Interviewer: An aspartate sits at the end of a helix, beside a hydrophobic patch and a strand, on our target, an HTH asnC-type domain-containing protein. The binder is a nanobody.

The target sequence is: MNLDETDRKILNKLQTDGRITNQDLAKHCNLSPSACFDRTRKLRDNGYISSYVALLGPHLNQRPLLIFIEVLLNRTTGDIFRQFAEATRRQRDILECHMVAGGFDYLIKVRMKDMAAYRKFLAEELVDMPGVRETRTYAVLEEVKSTTALPL

The starting binder is: EVQLVESGGGVVQPGGSLRLSCAASGFTGKIPAMYWYRQAAGIERELIASIKARGRLVYVDSVKGRFTISRDNSENTMYLQMNSLRAEDTGLYYCAAATVNLEDLTARKYWGQGTLVTVSS

In silico complex, binder last:
Amino acid sequence: MNLDETDRKILNKLQTDGRITNQDLAKHCNLSPSACFDRTRKLRDNGYISSYVALLGPHLNQRPLLIFIEVLLNRTTGDIFRQFAEATRRQRDILECHMVAGGFDYLIKVRMKDMAAYRKFLAEELVDMPGVRETRTYAVLEEVKSTTALPL
Amino acid sequence: EVQLVESGGGVVQPGGSLRLSCAASGFTGKIPAMYWYRQAAGIERELIASIKARGRLVYVDSVKGRFTISRDNSENTMYLQMNSLRAEDTGLYYCAAATVNLEDLTARKYWGQGTLVTVSS
């Protein structure tokens, strides 16, 4: 499916202002209100827009400690990767889990209240997950850039 | 060298008892967590019991009330008392231990070689 320039303008603007009115979006994209509405609806219906969500401000952040974790699994069976992946989907503290190519198997993102909470999660939850052989911790000192926007 | 050595496996009749031991060596300080896993033929290794350094005990439902995990005062030897054994308890029993380096937060899990338990009439 091919996105044209107008579709890209709509998607780029919605990625930064999901609550923009159709009238203002139409102005931004040089469209009539009806054309903008139809295009936006088609983009949503075709799955180019997956969801609309609120991003919470920092004053509500009860989990300011951001941590990335390298997980190395025992490589004795292919099924262990499926078991680990299923366990991560059930773990509510895990925000992201990516199977990676390289010197370890999964990269995990968590947010914690503090280092004591993280040490408890590591020792009591993560190490008990299927197949875990070794983990390595990367606590984030500064979030220099974090965005969900995909430039189009 | 970090080592875990299991012992106490053997052949026993249904309804019988065995006590497994896991001797840990080469660890610096207290071991935060120790585990018993079981592997039956053709099945993936499954966690059945664990004990944390603060004494927290966890059991899977299939062994609750029948198996008891414990740890000696040095916390370098762990035991699994297995009572009311059933045919489905047959398998290779592994000891595992986990460490967390508090300075760099590296976690590692170590495994023993296993001890065989056979429950048959």

How do they meet?

Designer: That aspartate, target D128, meets the binder's CDR1 and CDR2 loops, while CDR3 covers the patch and pairs with the strand. Numbering is sequential along each chain, not by an antibody scheme. Substitutions are always in the binder, and the residues they contact are the target's. Each trial starts from the template, the best design so far. Every structure, gain, loss and neutral effect here is computed rather than measured.

Interviewer: The first trial changes Y to L at position 35, D to T at position 104 and L to V at position 105. Y35 hydrogen-bonds to D128, D104 grazes T137, and L105 lies against Y118, R119 and T137. Is this likely to strengthen binding?

Designer: No, it is predicted to weaken it. No reliable pose emerges, though losing the tyrosine's hydroxyl or the leucine's reach may contribute.

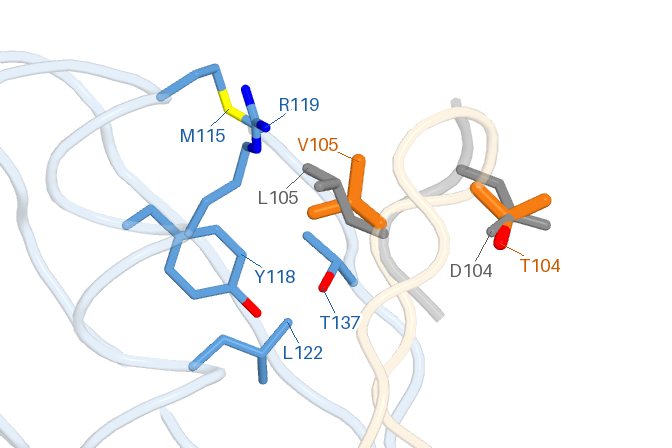
L to V at position 105 and D to T at position 104 near target Y118, R119 and T137, with old side chains gray, new ones orange and target residues blue. The close-ups each come from a single predicted structure, whose polar contacts are dashed; the discussion ignores those that don't recur across predictions.

Interviewer: Take Y to I at position 35, again D128's partner, and D to Y at position 104, beside T137. Does that disrupt association?

Designer: Yes, predicted association suffers, and the binder's placement is uncertain. Both trials replace Y35 and D104, so either could matter.

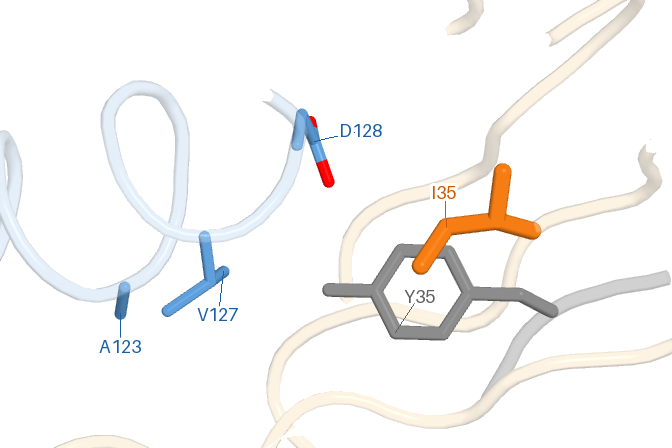
Y to I at position 35, near target A123, V127 and D128.

Interviewer: Next come K to L at position 52, A to S at position 53 and A to I at position 107. In CDR2, K52 forms a salt bridge with D128 and A53 has no lasting contact. In CDR3, A107 touches L122 and pairs with T135's backbone. Would these help or hurt?

Designer: Help greatly, the prediction says, and this becomes the template. The pose shifts: I107 nestles among L122, L126, V127, V132 and T135, L52 rests against D128, and S53 hydrogen-bonds to D128 and E124's backbone. Binder R54 gains a salt bridge with E124, while binder Y35 releases D128. Better hydrophobic filling and the new hydrogen bonds may both contribute.

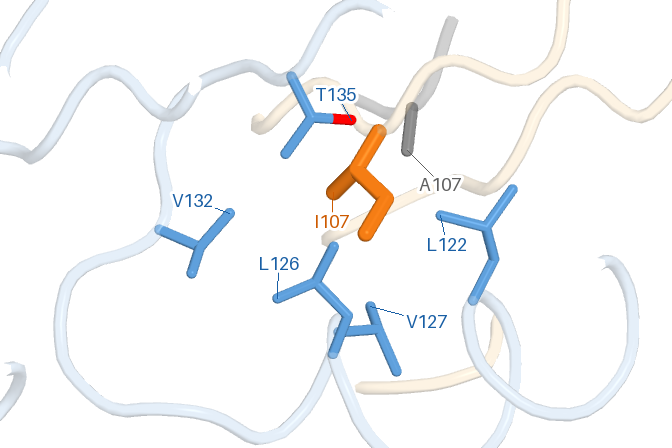
A to I at position 107, near target L122, L126, V127, V132 and T135.

Interviewer: Consider L to Y at position 52, L to I at position 102, T to E at position 106 and I to T at position 107. The originals touch D128, R119, T135 (faintly) and the hydrophobic patch, respectively. Is the interaction likely to be reinforced?

Designer: No, it is predicted to be badly undermined. There is no trustworthy pose, but polar threonine may suit that patch poorly.

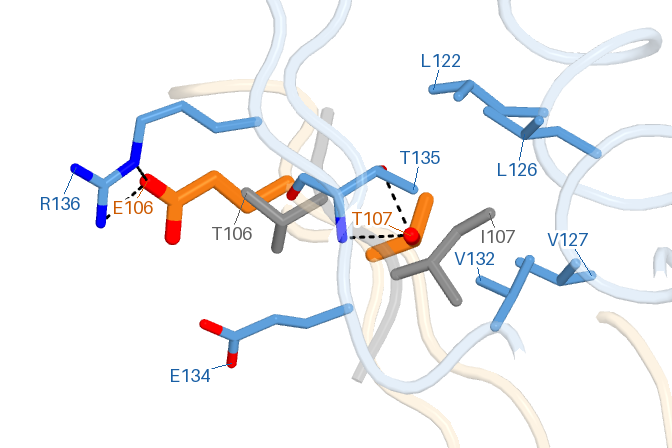
I to T at position 107 and T to E at position 106, near target L122, V132 and T135.

Interviewer: What about Y to F at position 35, L to I at position 52, S to G at position 53 and V to E at position 100? Y35 skims V127, L52 and S53 hold D128, and V100 covers L122, A123 and V127. Is stronger binding likely?

Designer: No, much weaker binding is expected. The placement is unresolved, but burying a charge or removing serine's hydroxyl could be costly.

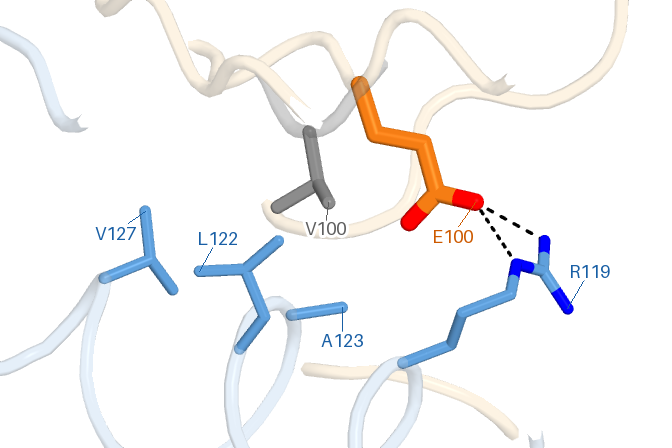
V to E at position 100, near target L122, A123 and V127.

Interviewer: Now K to S at position 30, in CDR1, and A to S at position 98, in CDR3. K30 has no stable contact, and A98 only brushes V127. Does this disrupt association?

Designer: No, predicted association is promoted, and both substitutions join the template. The contacts stay the same and don't explain the gain.

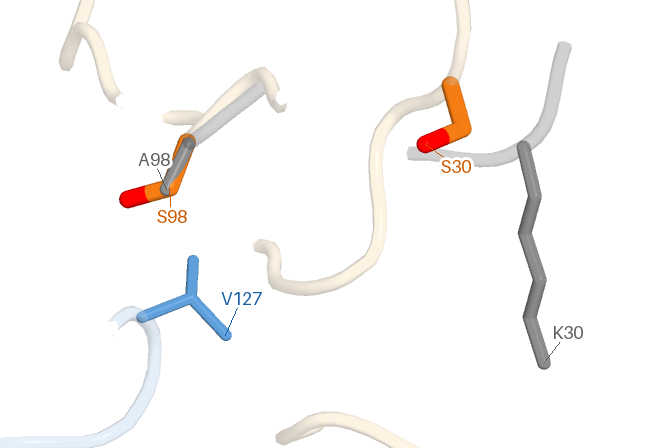
A to S at position 98 and K to S at position 30, with target V127.

Interviewer: Try R to N at position 54, I to T at position 107 and K to E at position 109. R54 forms salt bridges with E124 and E125, I107 fills the patch, and K109 pairs with R133's backbone. Help or hurt?

Designer: Hurt considerably, as modelled. N54 loses the salt bridges, and T107 holds T135 but leaves the hydrophobic residues. Those losses probably outweigh new hydrogen bonds from T107 to T135 and from E109 to N74.

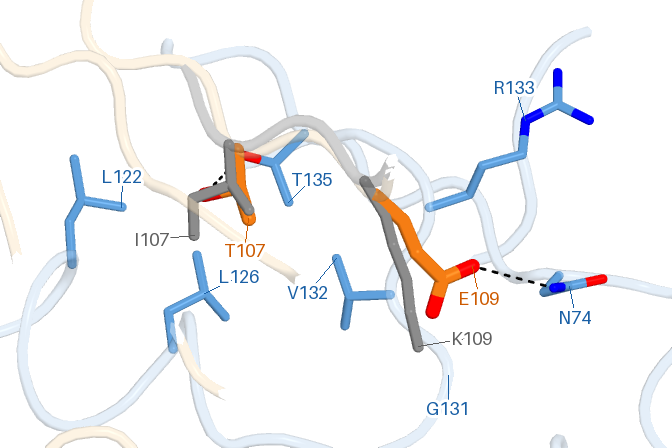
I to T at position 107 and K to E at position 109, near target N74, L122, R133 and T135.

Interviewer: Suppose we change L to F at position 52, I to F at position 107 and R to N at position 108. L52 meets D128, I107 the patch, and R108 the opposite charge of E134. Is the interaction likely to be reinforced?

Designer: No, the computed interaction is severely undermined, with no dependable pose. The aromatic rings may be too bulky.

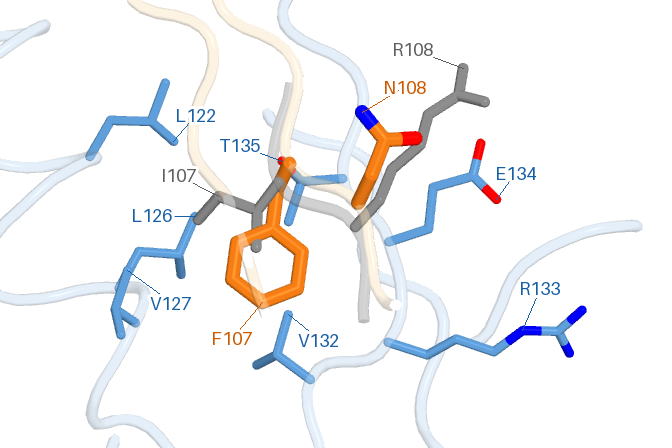
I to F at position 107 and R to N at position 108, near target L122, V132 and E134.

Interviewer: Then L to K at position 52, S to A at position 53, S to A at position 98 and K to L at position 109. L52 and S53 engage D128, S98 grazes V127, and K109 lies along R133. Is this likely to strengthen binding?

Designer: No, predicted binding weakens sharply. K52 regains its salt bridge and L109 reaches N74, but A53 loses contact and binder V100 leaves V127. Since I107 remains, the CDR2 pair probably matters in its own right.

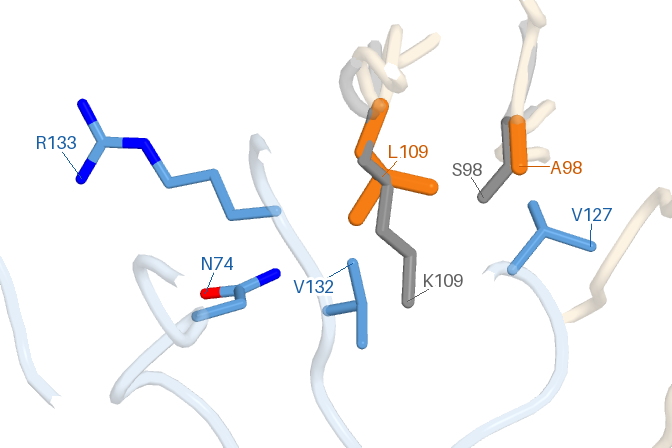
K to L at position 109 and S to A at position 98, near target N74, V127 and R133.

Interviewer: Take E to D at position 103, R to T at position 108 and K to L at position 109. E103 has no regular partner, while R108 meets E134 and K109 meets R133. Does this disrupt association?

Designer: No, modelled association is essentially unaffected. T108 gives up the salt bridge and L109 adds contact with N74. The effects may cancel, or both may be small.

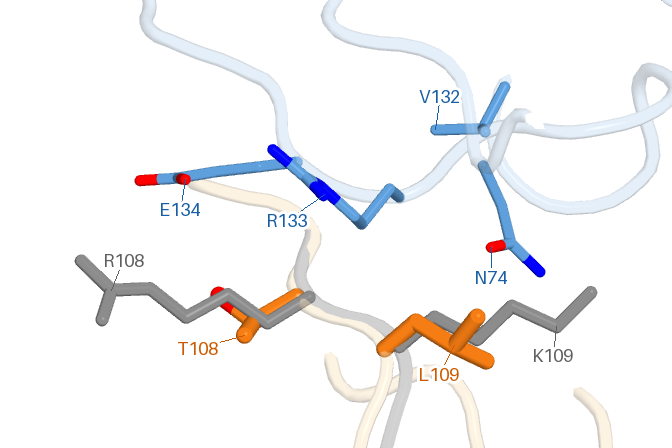
K to L at position 109 and R to T at position 108, near target N74, R133 and E134.

Interviewer: Repeat those substitutions at 108 and 109, adding P to G at position 32 and T to D at position 99. P32 rests on V127, and T99 has no consistent contact. Would that help or hurt?

Designer: Help, by prediction, and all four enter the template. L109 again reaches N74, G32 only skims V127, and D99 finds no partner. Given the previous trial, the gain may come from position 32 or 99, though the contacts don't show how.

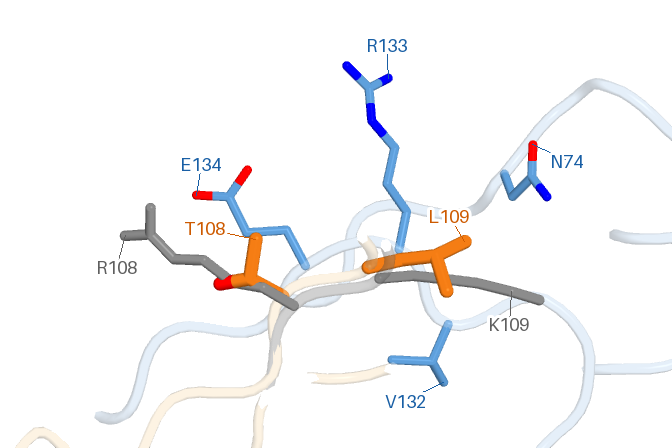
K to L at position 109 and R to T at position 108, beside target N74, V132, R133 and E134.

Interviewer: Next are A to T at position 33, S to A at position 98 and T to R at position 108. The existing contacts are faint: A33 with V127 and D128, S98 with V127, and T108 with R133 and E134. Is the interaction likely to be reinforced?

Designer: No, it is expected to stay much as it is, so the template stands. T33 hydrogen-bonds to D128 and V127's backbone, and R108 recovers its salt bridge. Such polar contacts may only repay the cost of displacing water.

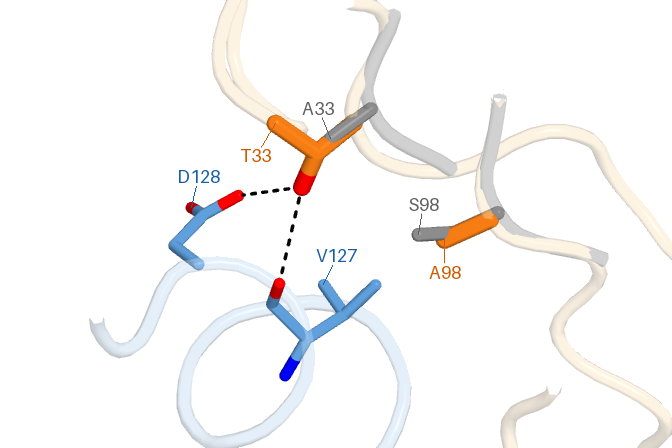
A to T at position 33 and S to A at position 98, near target V127 and D128.

Interviewer: Combine A to T at position 33 with L to I at position 52, R to K at position 54 and I to V at position 107. A33 and L52 adjoin D128, R54 pairs with E124 and E125, and I107 occupies the patch. Is stronger binding likely?

Designer: No, computed binding is far weaker. T33 makes its hydrogen bonds and I52 still meets D128, but K54 hardly reaches the glutamates and V107 loses L126. Exact shape and reach seem to matter, even among similar side chains.

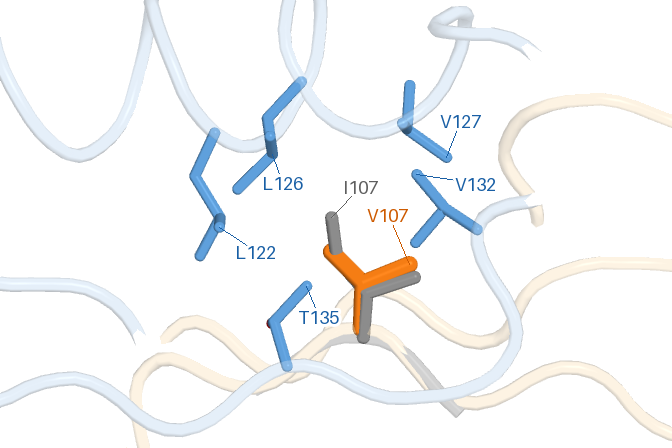
I to V at position 107, near target L122, L126, V127 and V132.

Interviewer: Now L to F at position 52, S to G at position 53 and L to N at position 102. L52 and S53 contact D128, and L102 leans on R119, hydrogen-bonding through its own backbone. Does this disrupt association?

Designer: Yes, severely, in the prediction. F52 still touches D128, but G53 loses the bonds to D128 and E124, and N102 scarcely meets R119. Either loss could contribute.

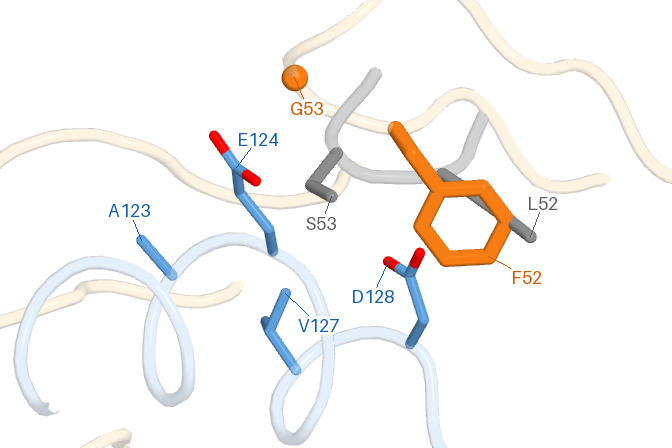
S to G at position 53 and L to F at position 52, near target E124 and D128.

Interviewer: Consider L to G at position 52, T to D at position 108 and L to F at position 109. L52 touches D128, T108 brushes R133 and E134, and L109 sits against N74 and R133. Help or hurt?

Designer: They are predicted to hurt badly. No credible pose shows why, though D108 might repel target E134, and glycine removes leucine's contact surface.

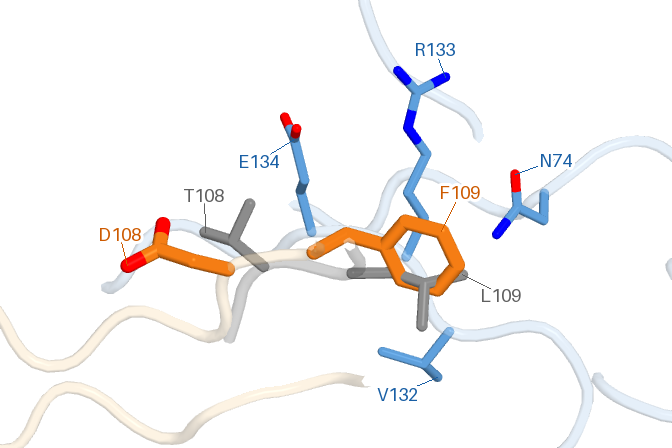
L to F at position 109 and T to D at position 108, near target N74, R133 and E134.

Interviewer: What of T to I at position 28, G to K at position 32, L to G at position 52 and S to A at position 98? T28 lacks a steady partner, G32 and S98 graze V127, and L52 meets D128. Is reinforcement likely?

Designer: No, the modelled interaction is greatly undermined. K32 gains A123 and V127, but G52 nearly loses D128, and binder R54 and L105 lose packing against E124 and M115, respectively. Removing leucine 52 may loosen the wider fit.

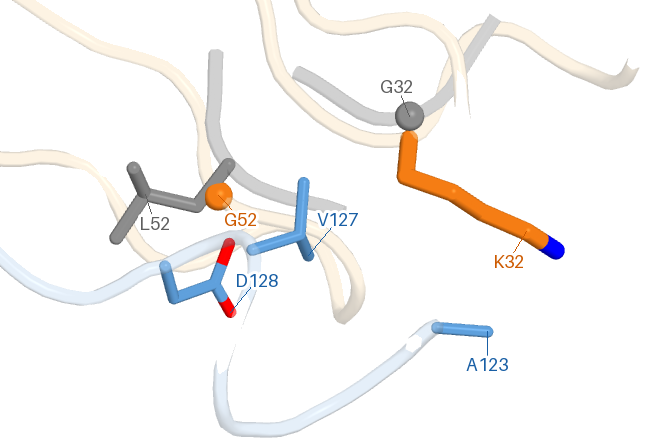
G to K at position 32 and L to G at position 52, near target A123, V127 and D128.

Interviewer: Take L to D at position 52 and L to W at position 102, where the leucines contact D128 and R119. Is this likely to strengthen binding?

Designer: No, binding is predicted to weaken greatly. W102 spans R119 and A123, and binder A33 gains hydrogen bonds, but D52 brings a negative charge beside D128, and S53 loses its bond to E124. Repulsion is a plausible cause, though tryptophan may share the blame.

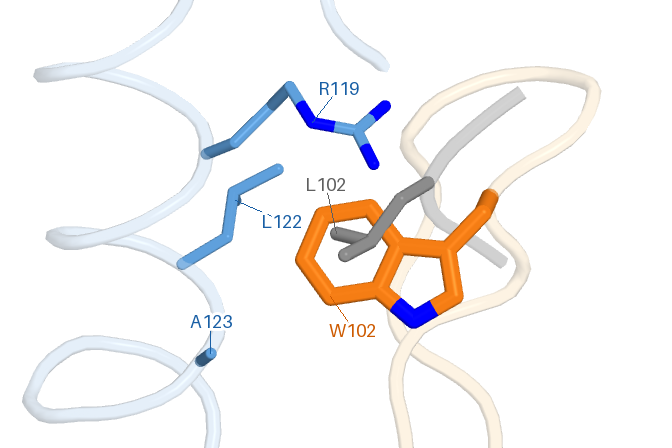
L to W at position 102, near target R119, L122 and A123.

Interviewer: Which design comes out best overall?

Designer: The template from the eleventh trial, predicted to bind far better than the start. It carries S30, G32, L52, S53, S98, D99, I107, T108 and L109.

Its sequence is: EVQLVESGGGVVQPGGSLRLSCAASGFTGSIGAMYWYRQAAGIERELIASILSRGRLVYVDSVKGRFTISRDNSENTMYLQMNSLRAEDTGLYYCAASDVNLEDLTITLYWGQGTLVTVSS

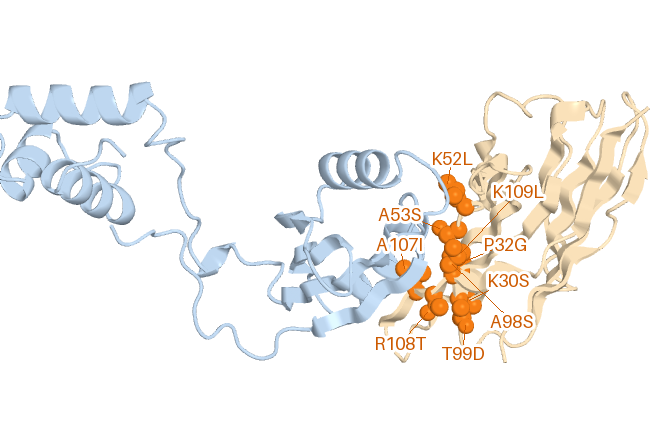
The final complex, with the target pale blue, the binder pale orange and side chains that differ from the start as orange spheres.

Interviewer: So what does this target want from a binder?

Designer: The substitutions come in groups, so individual roles are inferred. The predictions favor a CDR3 whose backbone bonds to target R133, T135 and T137, with isoleucine at binder position 107 filling the hydrophobic patch, flanked by nonpolar V100, L102, L105 and L109. In CDR2, they favor leucine at 52 against D128, serine at 53 for hydrogen bonds, and arginine at 54 reaching E124 and E125. Position 108 accepts threonine or arginine. They disfavor designs that put smaller, polar or aromatic residues at 107, strip the hydroxyl from 53, shorten 54, or replace leucine 52, whether with its isomer, a ring, glycine or a charge.